# Side-chain swaps in a minibinder against peptide-methionine (R)-S-oxide reductase

The target was peptide-methionine (R)-S-oxide reductase from Spirochaetota, possibly a single domain of it.

Target sequence: MLSENEWKERLTPFQYYILREKGTERAFTGKYDKFYEEGIYYSAATGQPLFNSKAKFNSGTGWPSFYEPISSNAVILKEDNSLFMRRVEVLDSSSGSHLGHVFDDGPPPTGLRYCINSASLIFVPEGEEPPPIVKEYLRKYRK

Starting binder sequence: SREQRLRRNIRDFKRFIPGLRRALRAAQRRLRHASGGVRDATQALIQHIKNELEFMQAHLRYSQRQLRITLAQLAQ

The two are predicted to dock like this:
Amino acid sequence: MLSENEWKERLTPFQYYILREKGTERAFTGKYDKFYEEGIYYSAATGQPLFNSKAKFNSGTGWPSFYEPISSNAVILKEDNSLFMRRVEVLDSSSGSHLGHVFDDGPPPTGLRYCINSASLIFVPEGEEPPPIVKEYLRKYRK
Amino acid sequence: SREQRLRRNIRDFKRFIPGLRRALRAAQRRLRHASGGVRDATQALIQHIKNELEFMQAHLRYSQRQLRITLAQLAQ
Repeated sequence: MLSENEWKERLTPFQYYILREKGTERAFTGKYDKFYEEGIYYSAATGQPLFNSKAKFNSGTGWPSFYEPISSNAVILKEDNSLFMRRVEVLDSSSGSHLGHVFDDGPPPTGLRYCINSASLIFVPEGEEPPPIVKEYLRKYRK
Repeated sequence: SREQRLRRNIRDFKRFIPGLRRALRAAQRRLRHASGGVRDATQALIQHIKNELEFMQAHLRYSQRQLRITLAQLAQ
């Protein structure tokens, strides 16, 4: 497990705020909000695959939305009773880094809406070479 | 059902928004008398509550829109 100082070296300050300090980017400011290219979304913290573009839909909320993760073990769901509302926090399973929240008001087929911060993700277009962080993750954990 | 889940979520969002507004006003009042580390913590709380309000309002609008779409589809 990396220390928080190691995370600060690895991540931009804004990525650290989102992934480690459980921040939320402002609505309609994330680069993947109005973004519908085909490909895979990976954890910006670890390079772990998280979402397929096929599951992305337009929620109109100002955050990227997916109706399911790329696999059942890609994320960890944690009850979040912070301040004013019970929510279910979504973490990447590789590092426990904060991605966003999931709701049960989403579209078919799952009825779920994973509301995810763009800053928690790295997108790799279909057929393109992934960046080193993603390649290292895949080499180590997906033979 | 999808209609039932949407109606529940709309009720929940509507219930919590007034409480968030009250908490914001209370935190802003406390800031007027805060100093040192307590002031920094109160400012962070204020920003957190503002972000939560934006979040709740966006999701309320989403759920209301989805409910309208769902009811229109059922009426066909």

All structures were computed, and every statement about binding is a prediction from a modelled interface, not a measurement.

## 1. Phe13 to Met and Phe55 to Asn

Swapping binder Phe13 to Met and Phe55 to Asn left the prediction level with the starting design, which remained the reference. Met13, in the first helix, kept target Met85 but lost Phe103. Asn55, in the second, kept target Trp63 but lost Arg87 and Phe103. These losses did not explain the tie.

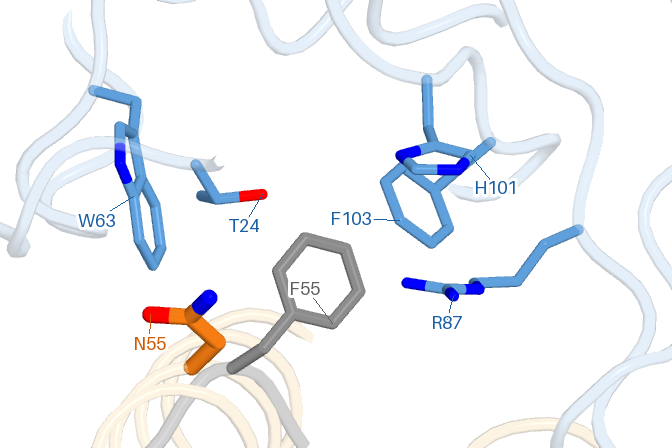
Phe55 to Asn near target Trp63, Arg87 and Phe103, with the old side chain gray, the new one orange and target residues blue. In every panel, a dashed line is a polar contact in that particular model; the text goes by what most predictions agree on, which may be fewer bonds.

## 2. Gly36 to Arg and Phe55 to Tyr

With Gly36 to Arg and Phe55 to Tyr, the candidate came out ahead in the prediction and became the reference. Position 36 made no steady contact before or after. Tyr55 kept target Trp63, exchanged Arg87 and Phe103 for Thr24, His101 and Cys115, and hydrogen-bonded to His101. A ring with a polar tip plausibly suited this mixed surface, but Arg36 might have stabilized the helix, and neither swap was isolated.

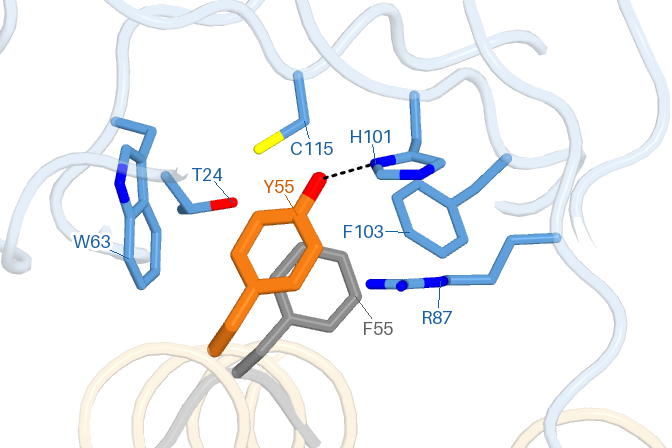
Phe55 to Tyr among target Thr24, Trp63, His101 and Cys115.

## 3. Arg5 to Lys

Arg5 to Lys made no appreciable difference to the prediction and was not kept. Arginine in the first helix had rested against target Asp104, which lysine only grazed, suggesting that this contact mattered little.

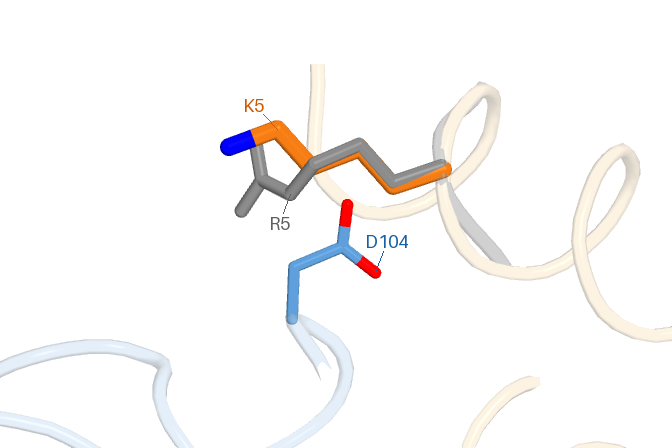
Arg5 to Lys beside target Asp104.

## 4. Ala23 to Leu

Ala23 to Leu came out far ahead in the prediction, giving a new reference. Alanine had made no steady contact, whereas leucine reached from the first helix to Leu83 and Phe84 in a target loop. Binder Leu20 gained target Met85 and binder Met56 gained Arg87, while binder Phe13 and Phe16 lost Met85 and Phe84, respectively. The longer side chain probably helped by covering exposed hydrophobic surface.

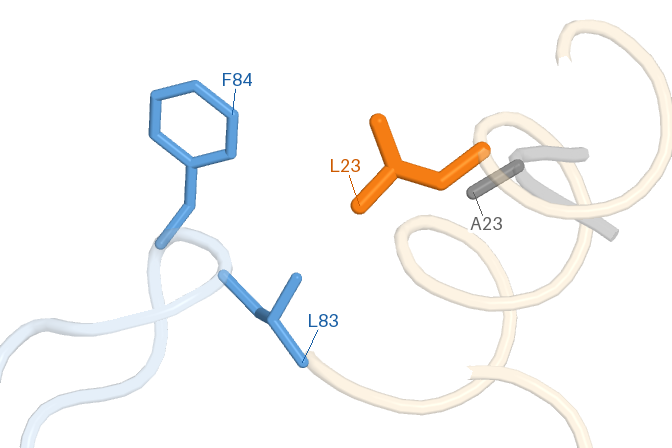
Ala23 to Leu beside target Leu83 and Phe84.

## 5. Phe13 to Trp

The candidate carrying Phe13 to Trp fell far behind in the prediction and was dropped. Both rings lay against target Phe103, but binder Leu20 and Leu23 lost contacts with target residues 83 to 85. The bulkier indole may have displaced the first helix, a cost apparently not offset by a new salt bridge from binder Glu54 to target Arg26.

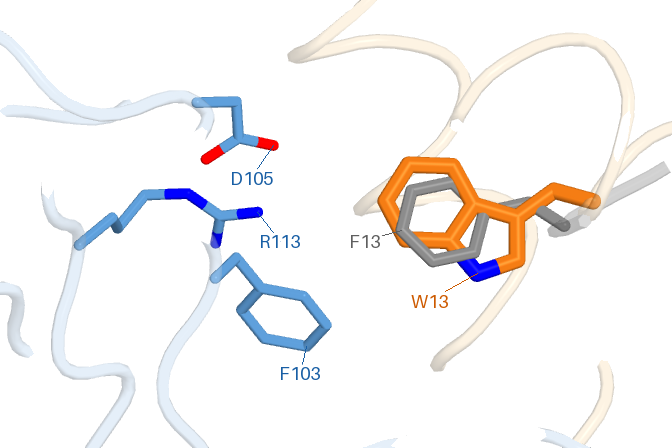
Phe13 to Trp near target Phe103, Asp105 and Arg113.

## 6. Phe16 to Trp

Phe16 to Trp finished even with the reference, which stood. Tryptophan extended the contact from target Met85 to Arg86 and Arg87, while binder Leu23 lost target Phe84. The gain and loss may have cancelled.

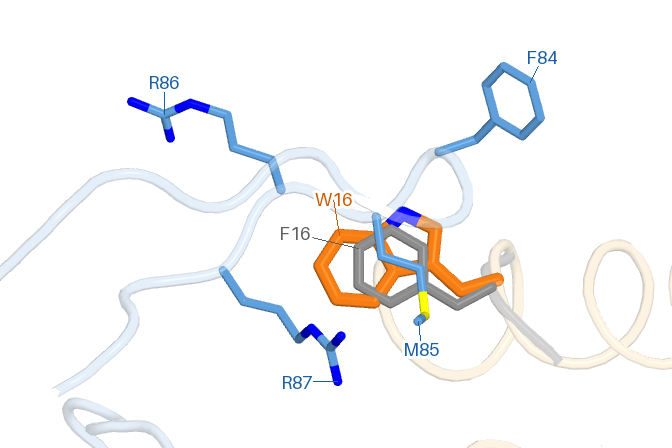
Phe16 to Trp along target Met85, Arg86 and Arg87.

## 7. Tyr55 to Trp and His59 to Glu

Together, Tyr55 to Trp and His59 to Glu came out far behind in the prediction and were discarded. Trp55 lay against target Trp63, Arg87 and Phe103, losing Thr24, Cys115 and the His101 hydrogen bond. Glu59 replaced a hydrogen bond to target Arg113 with a salt bridge, but brought negative charge close to Asp105. Binder Leu20 and Leu23 again lost loop contacts. Bulk, repulsion or both could have been responsible.

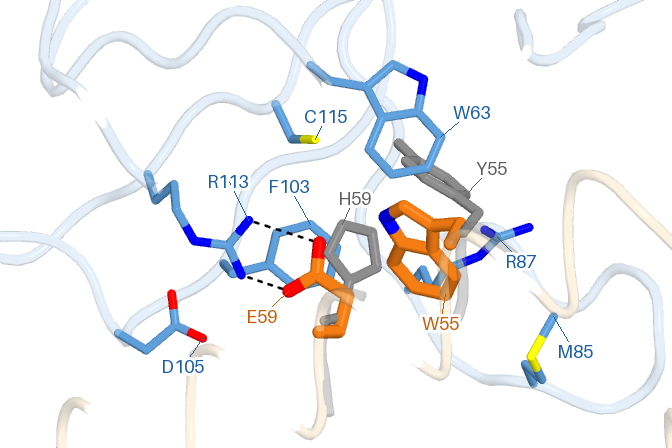
Tyr55 to Trp and His59 to Glu near target Trp63, Phe103, Asp105 and Arg113.

## 8. Leu23 to Val and Glu52 to Lys

Leu23 to Val with Glu52 to Lys put the candidate far behind in the prediction, so neither was kept. The shorter valine no longer reached target Leu83 or Phe84. Lys52 still touched target Leu83 but lacked glutamate's hydrogen bond to Thr24 and salt bridge with Arg87. Lost hydrophobic cover and reversed charge were both plausible, inseparable causes.

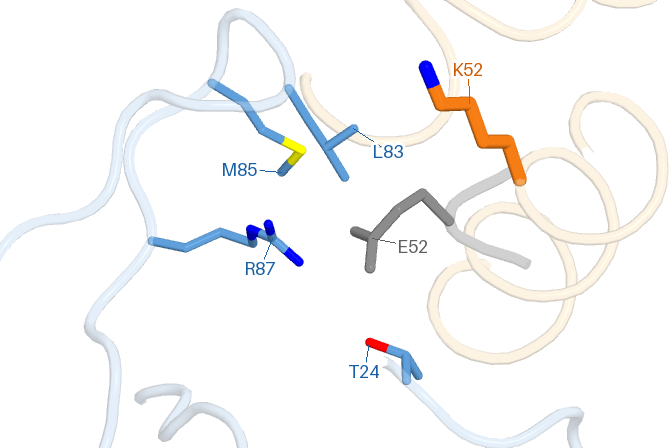
Glu52 to Lys near target Thr24, Leu83 and Arg87.

## 9. Arg2 to His and Tyr55 to Phe

The prediction placed Arg2 to His with Tyr55 to Phe behind the reference, and the pair was set aside. His2 touched target Asp105 but lost arginine's hydrogen bonds to the backbone of Asp105 and Gly106. Phe55 kept target Thr24, Trp63 and Cys115 and gained Phe103, but lost His101 and its hydrogen bond. Either polar loss might have contributed.

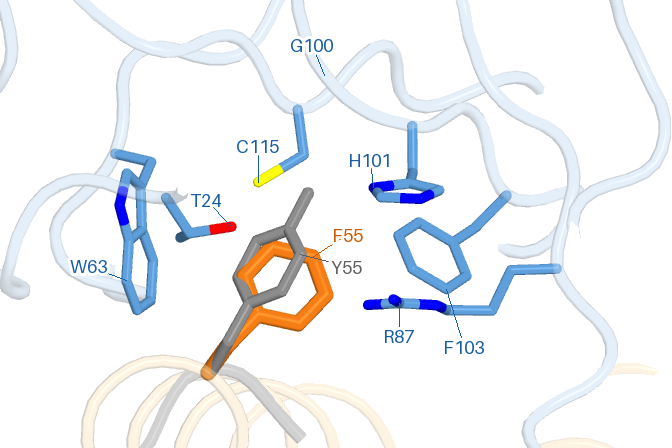
Tyr55 to Phe among target Thr24, Trp63, His101, Phe103 and Cys115.

## 10. His59 to Ser

His59 to Ser came out ahead in the prediction and was carried forward as the reference. Serine gave up contact with target Phe103 and Cys115 but preserved the hydrogen bond to Arg113. Binder Tyr55 gained a hydrogen bond to the target His101 backbone, and binder Asn51 settled against target Thr24 and Arg26, although binder Ala58 and Tyr62 lost some contact. The smaller residue may have let the second helix seat better.

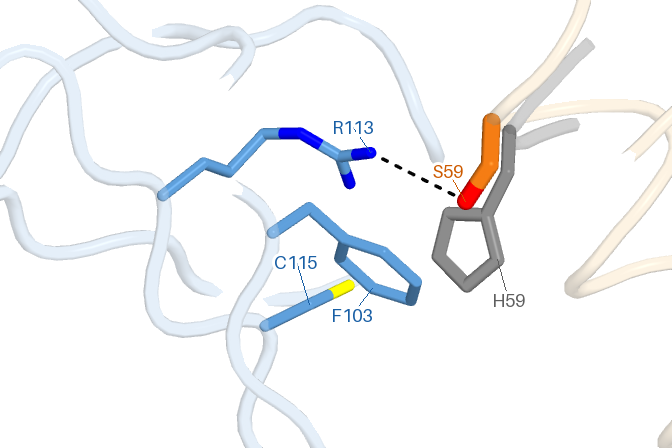
His59 to Ser near target Phe103, Arg113 and Cys115.

## 11. Asn51 to Ser

After Asn51 to Ser, the prediction was essentially unchanged, and Asn51 stayed. Serine preserved the hydrogen bond to the target Thr24 backbone but lost Arg26. Binder Glu54 formed a salt bridge with that arginine, perhaps compensating.

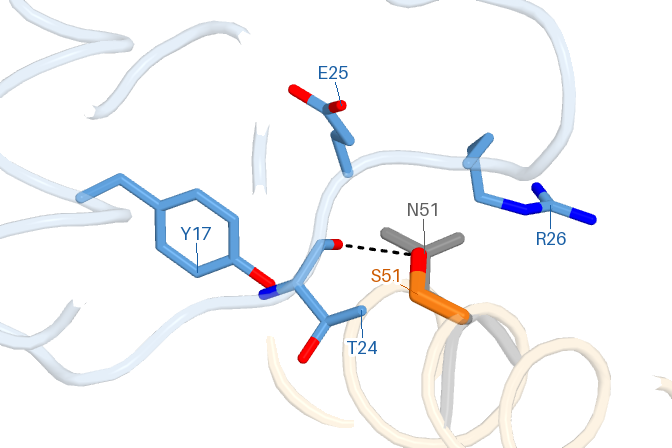
Asn51 to Ser near target Thr24 and Arg26.

## 12. Glu54 to Ala

Glu54 to Ala tied with the reference and was not adopted. Glutamate had touched target Ala27 and hydrogen-bonded to its backbone, while alanine merely brushed Trp63. That bond appeared dispensable.

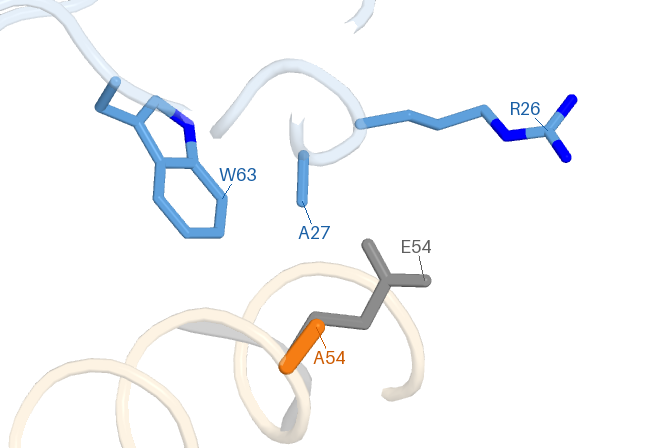
Glu54 to Ala near target Arg26, Ala27 and Trp63.

## 13. Arg65 to His

The Arg65 to His candidate came out level in the prediction, leaving the reference in place. Histidine lost arginine's hydrogen bond to the backbone of target Ser59 and found no steady replacement, suggesting that the bond added little.

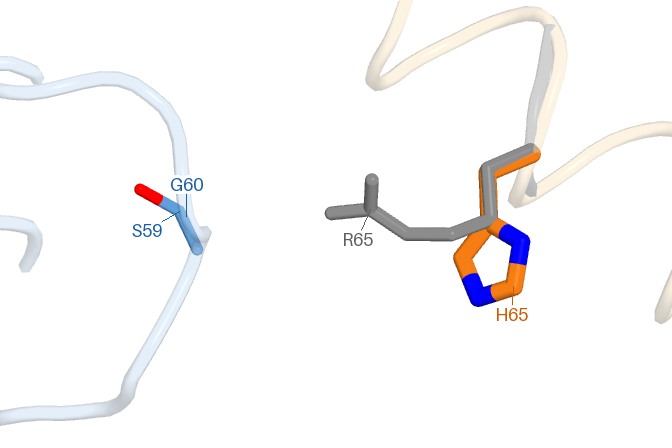
Arg65 to His near target Ser59 and Gly60.

## 14. Arg8 to Gln

Arg8 to Gln neither advanced nor set back the prediction and was not retained. Neutral glutamine gave up the salt bridge with target Asp104. Such ion pairs can contribute little when water competes for both charges, as may have happened here.

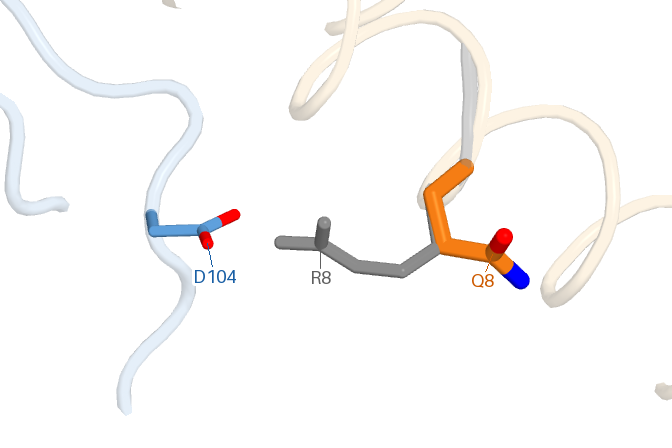
Arg8 to Gln beside target Asp104.

## 15. Phe16 to Trp and Tyr55 to Phe

Combining Phe16 to Trp with Tyr55 to Phe gave an even result, and the reference held. Trp16 added target Arg87 to Met85 and Arg86. Phe55 kept target Trp63, His101, Phe103 and Cys115, but lost Thr24 and the hydrogen bonds to His101 and Cys115. The hydroxyl therefore seemed nonessential in this setting, unless Trp16 compensated for it.

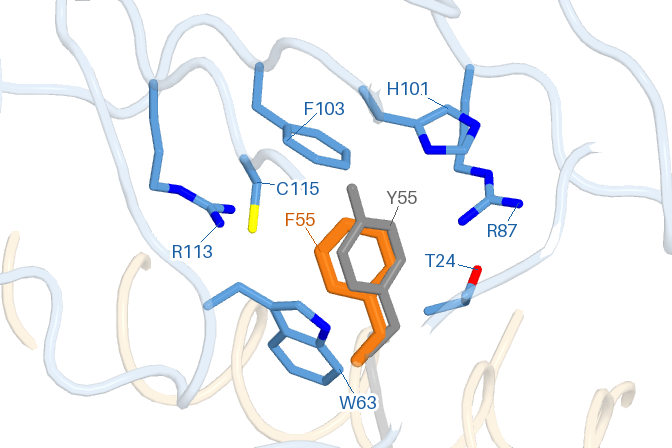
Tyr55 to Phe among target Trp63, His101, Phe103 and Cys115.

## 16. Arg5 to Phe and Glu54 to Gln

Arg5 to Phe and Glu54 to Gln together kept pace with the reference without replacing it. Phe5 had only marginal contact with target Asp104, where arginine had rested. Gln54 reproduced glutamate's contact and backbone hydrogen bond with target Ala27, which required no charge.

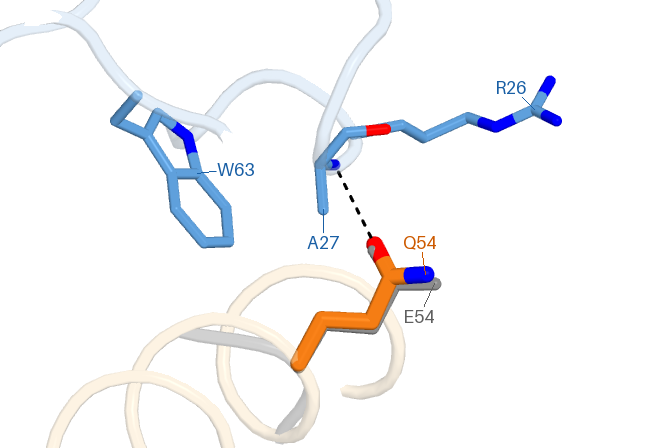
Glu54 to Gln near target Arg26 and Ala27.

## 17. Arg65 to Thr

With Arg65 to Thr, the prediction again held steady, and arginine remained. Like histidine, the short threonine lost the hydrogen bond to the target Ser59 backbone, supporting a minor role for it.

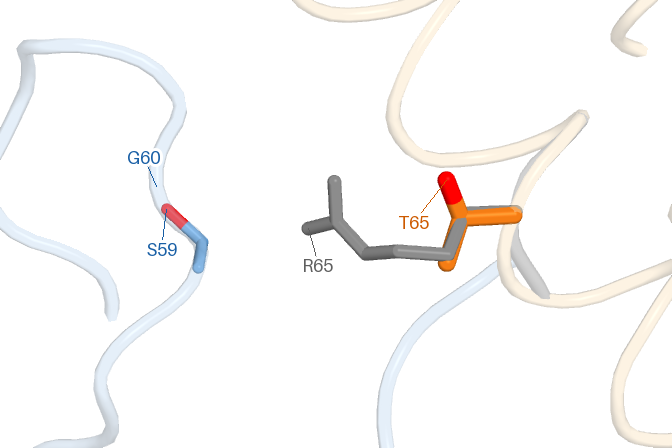
Arg65 to Thr near target Ser59 and Gly60.

## 18. Asn9 to Arg

Asn9 to Arg came out level in the prediction and was not kept. A hydrogen bond to target Asp104 became a salt bridge with added packing, and binder Phe16 gained target Arg87. With binder Arg5 and Arg8 already nearby, another positive charge may have been redundant.

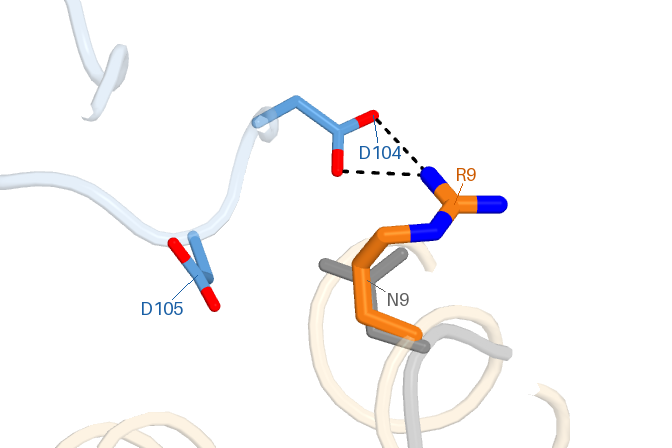
Asn9 to Arg near target Asp104 and Asp105.

## The final design and what the predictions favored

The best design was candidate 10, carrying Ala23 to Leu, Gly36 to Arg, Phe55 to Tyr and His59 to Ser. It came out far ahead of the start in the prediction, with a confidently modelled interface.

Final binder sequence: SREQRLRRNIRDFKRFIPGLRRLLRAAQRRLRHASRGVRDATQALIQHIKNELEYMQASLRYSQRQLRITLAQLAQ

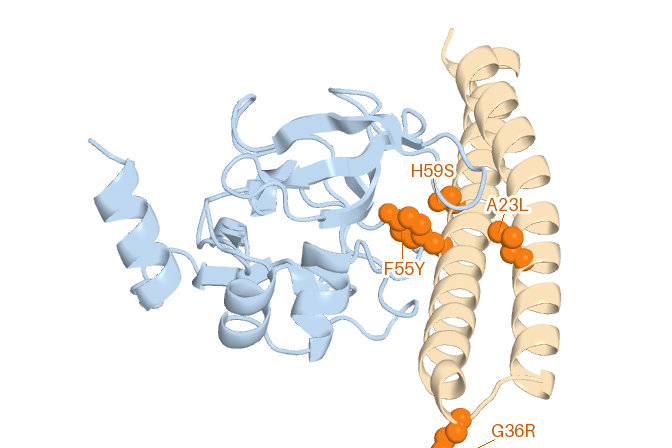
The final complex, with the target pale blue, the binder pale orange and side chains that differ from the start as orange spheres.

The predictions favored hydrophobic cover of target Leu83, Phe84 and Met85 by binder Leu23 and Leu20; every candidate that fell far behind had lost contacts there. They also favored a small hydrogen-bonding residue at binder position 59, facing target Arg113. Tyrosine at binder position 55 suited the surface around target Trp63, His101 and Cys115, although its benefit was never isolated and phenylalanine was tolerated in one pairing. Binder Glu52 opposite target Arg87, and binder Arg2 at the target Gly106 backbone, seemed worth preserving, on the evidence of paired swaps only. Binder Tyr62 and Met56 made broad contacts but went untested.

Binder positions 5, 8, 9, 16, 51, 54 and 65 tolerated the swaps tried, without predicted gain. The predictions argued against tryptophan at binder position 13 and, with the individual causes unresolved, against Trp55 with Glu59, Val23 with Lys52, and His2 with Phe55.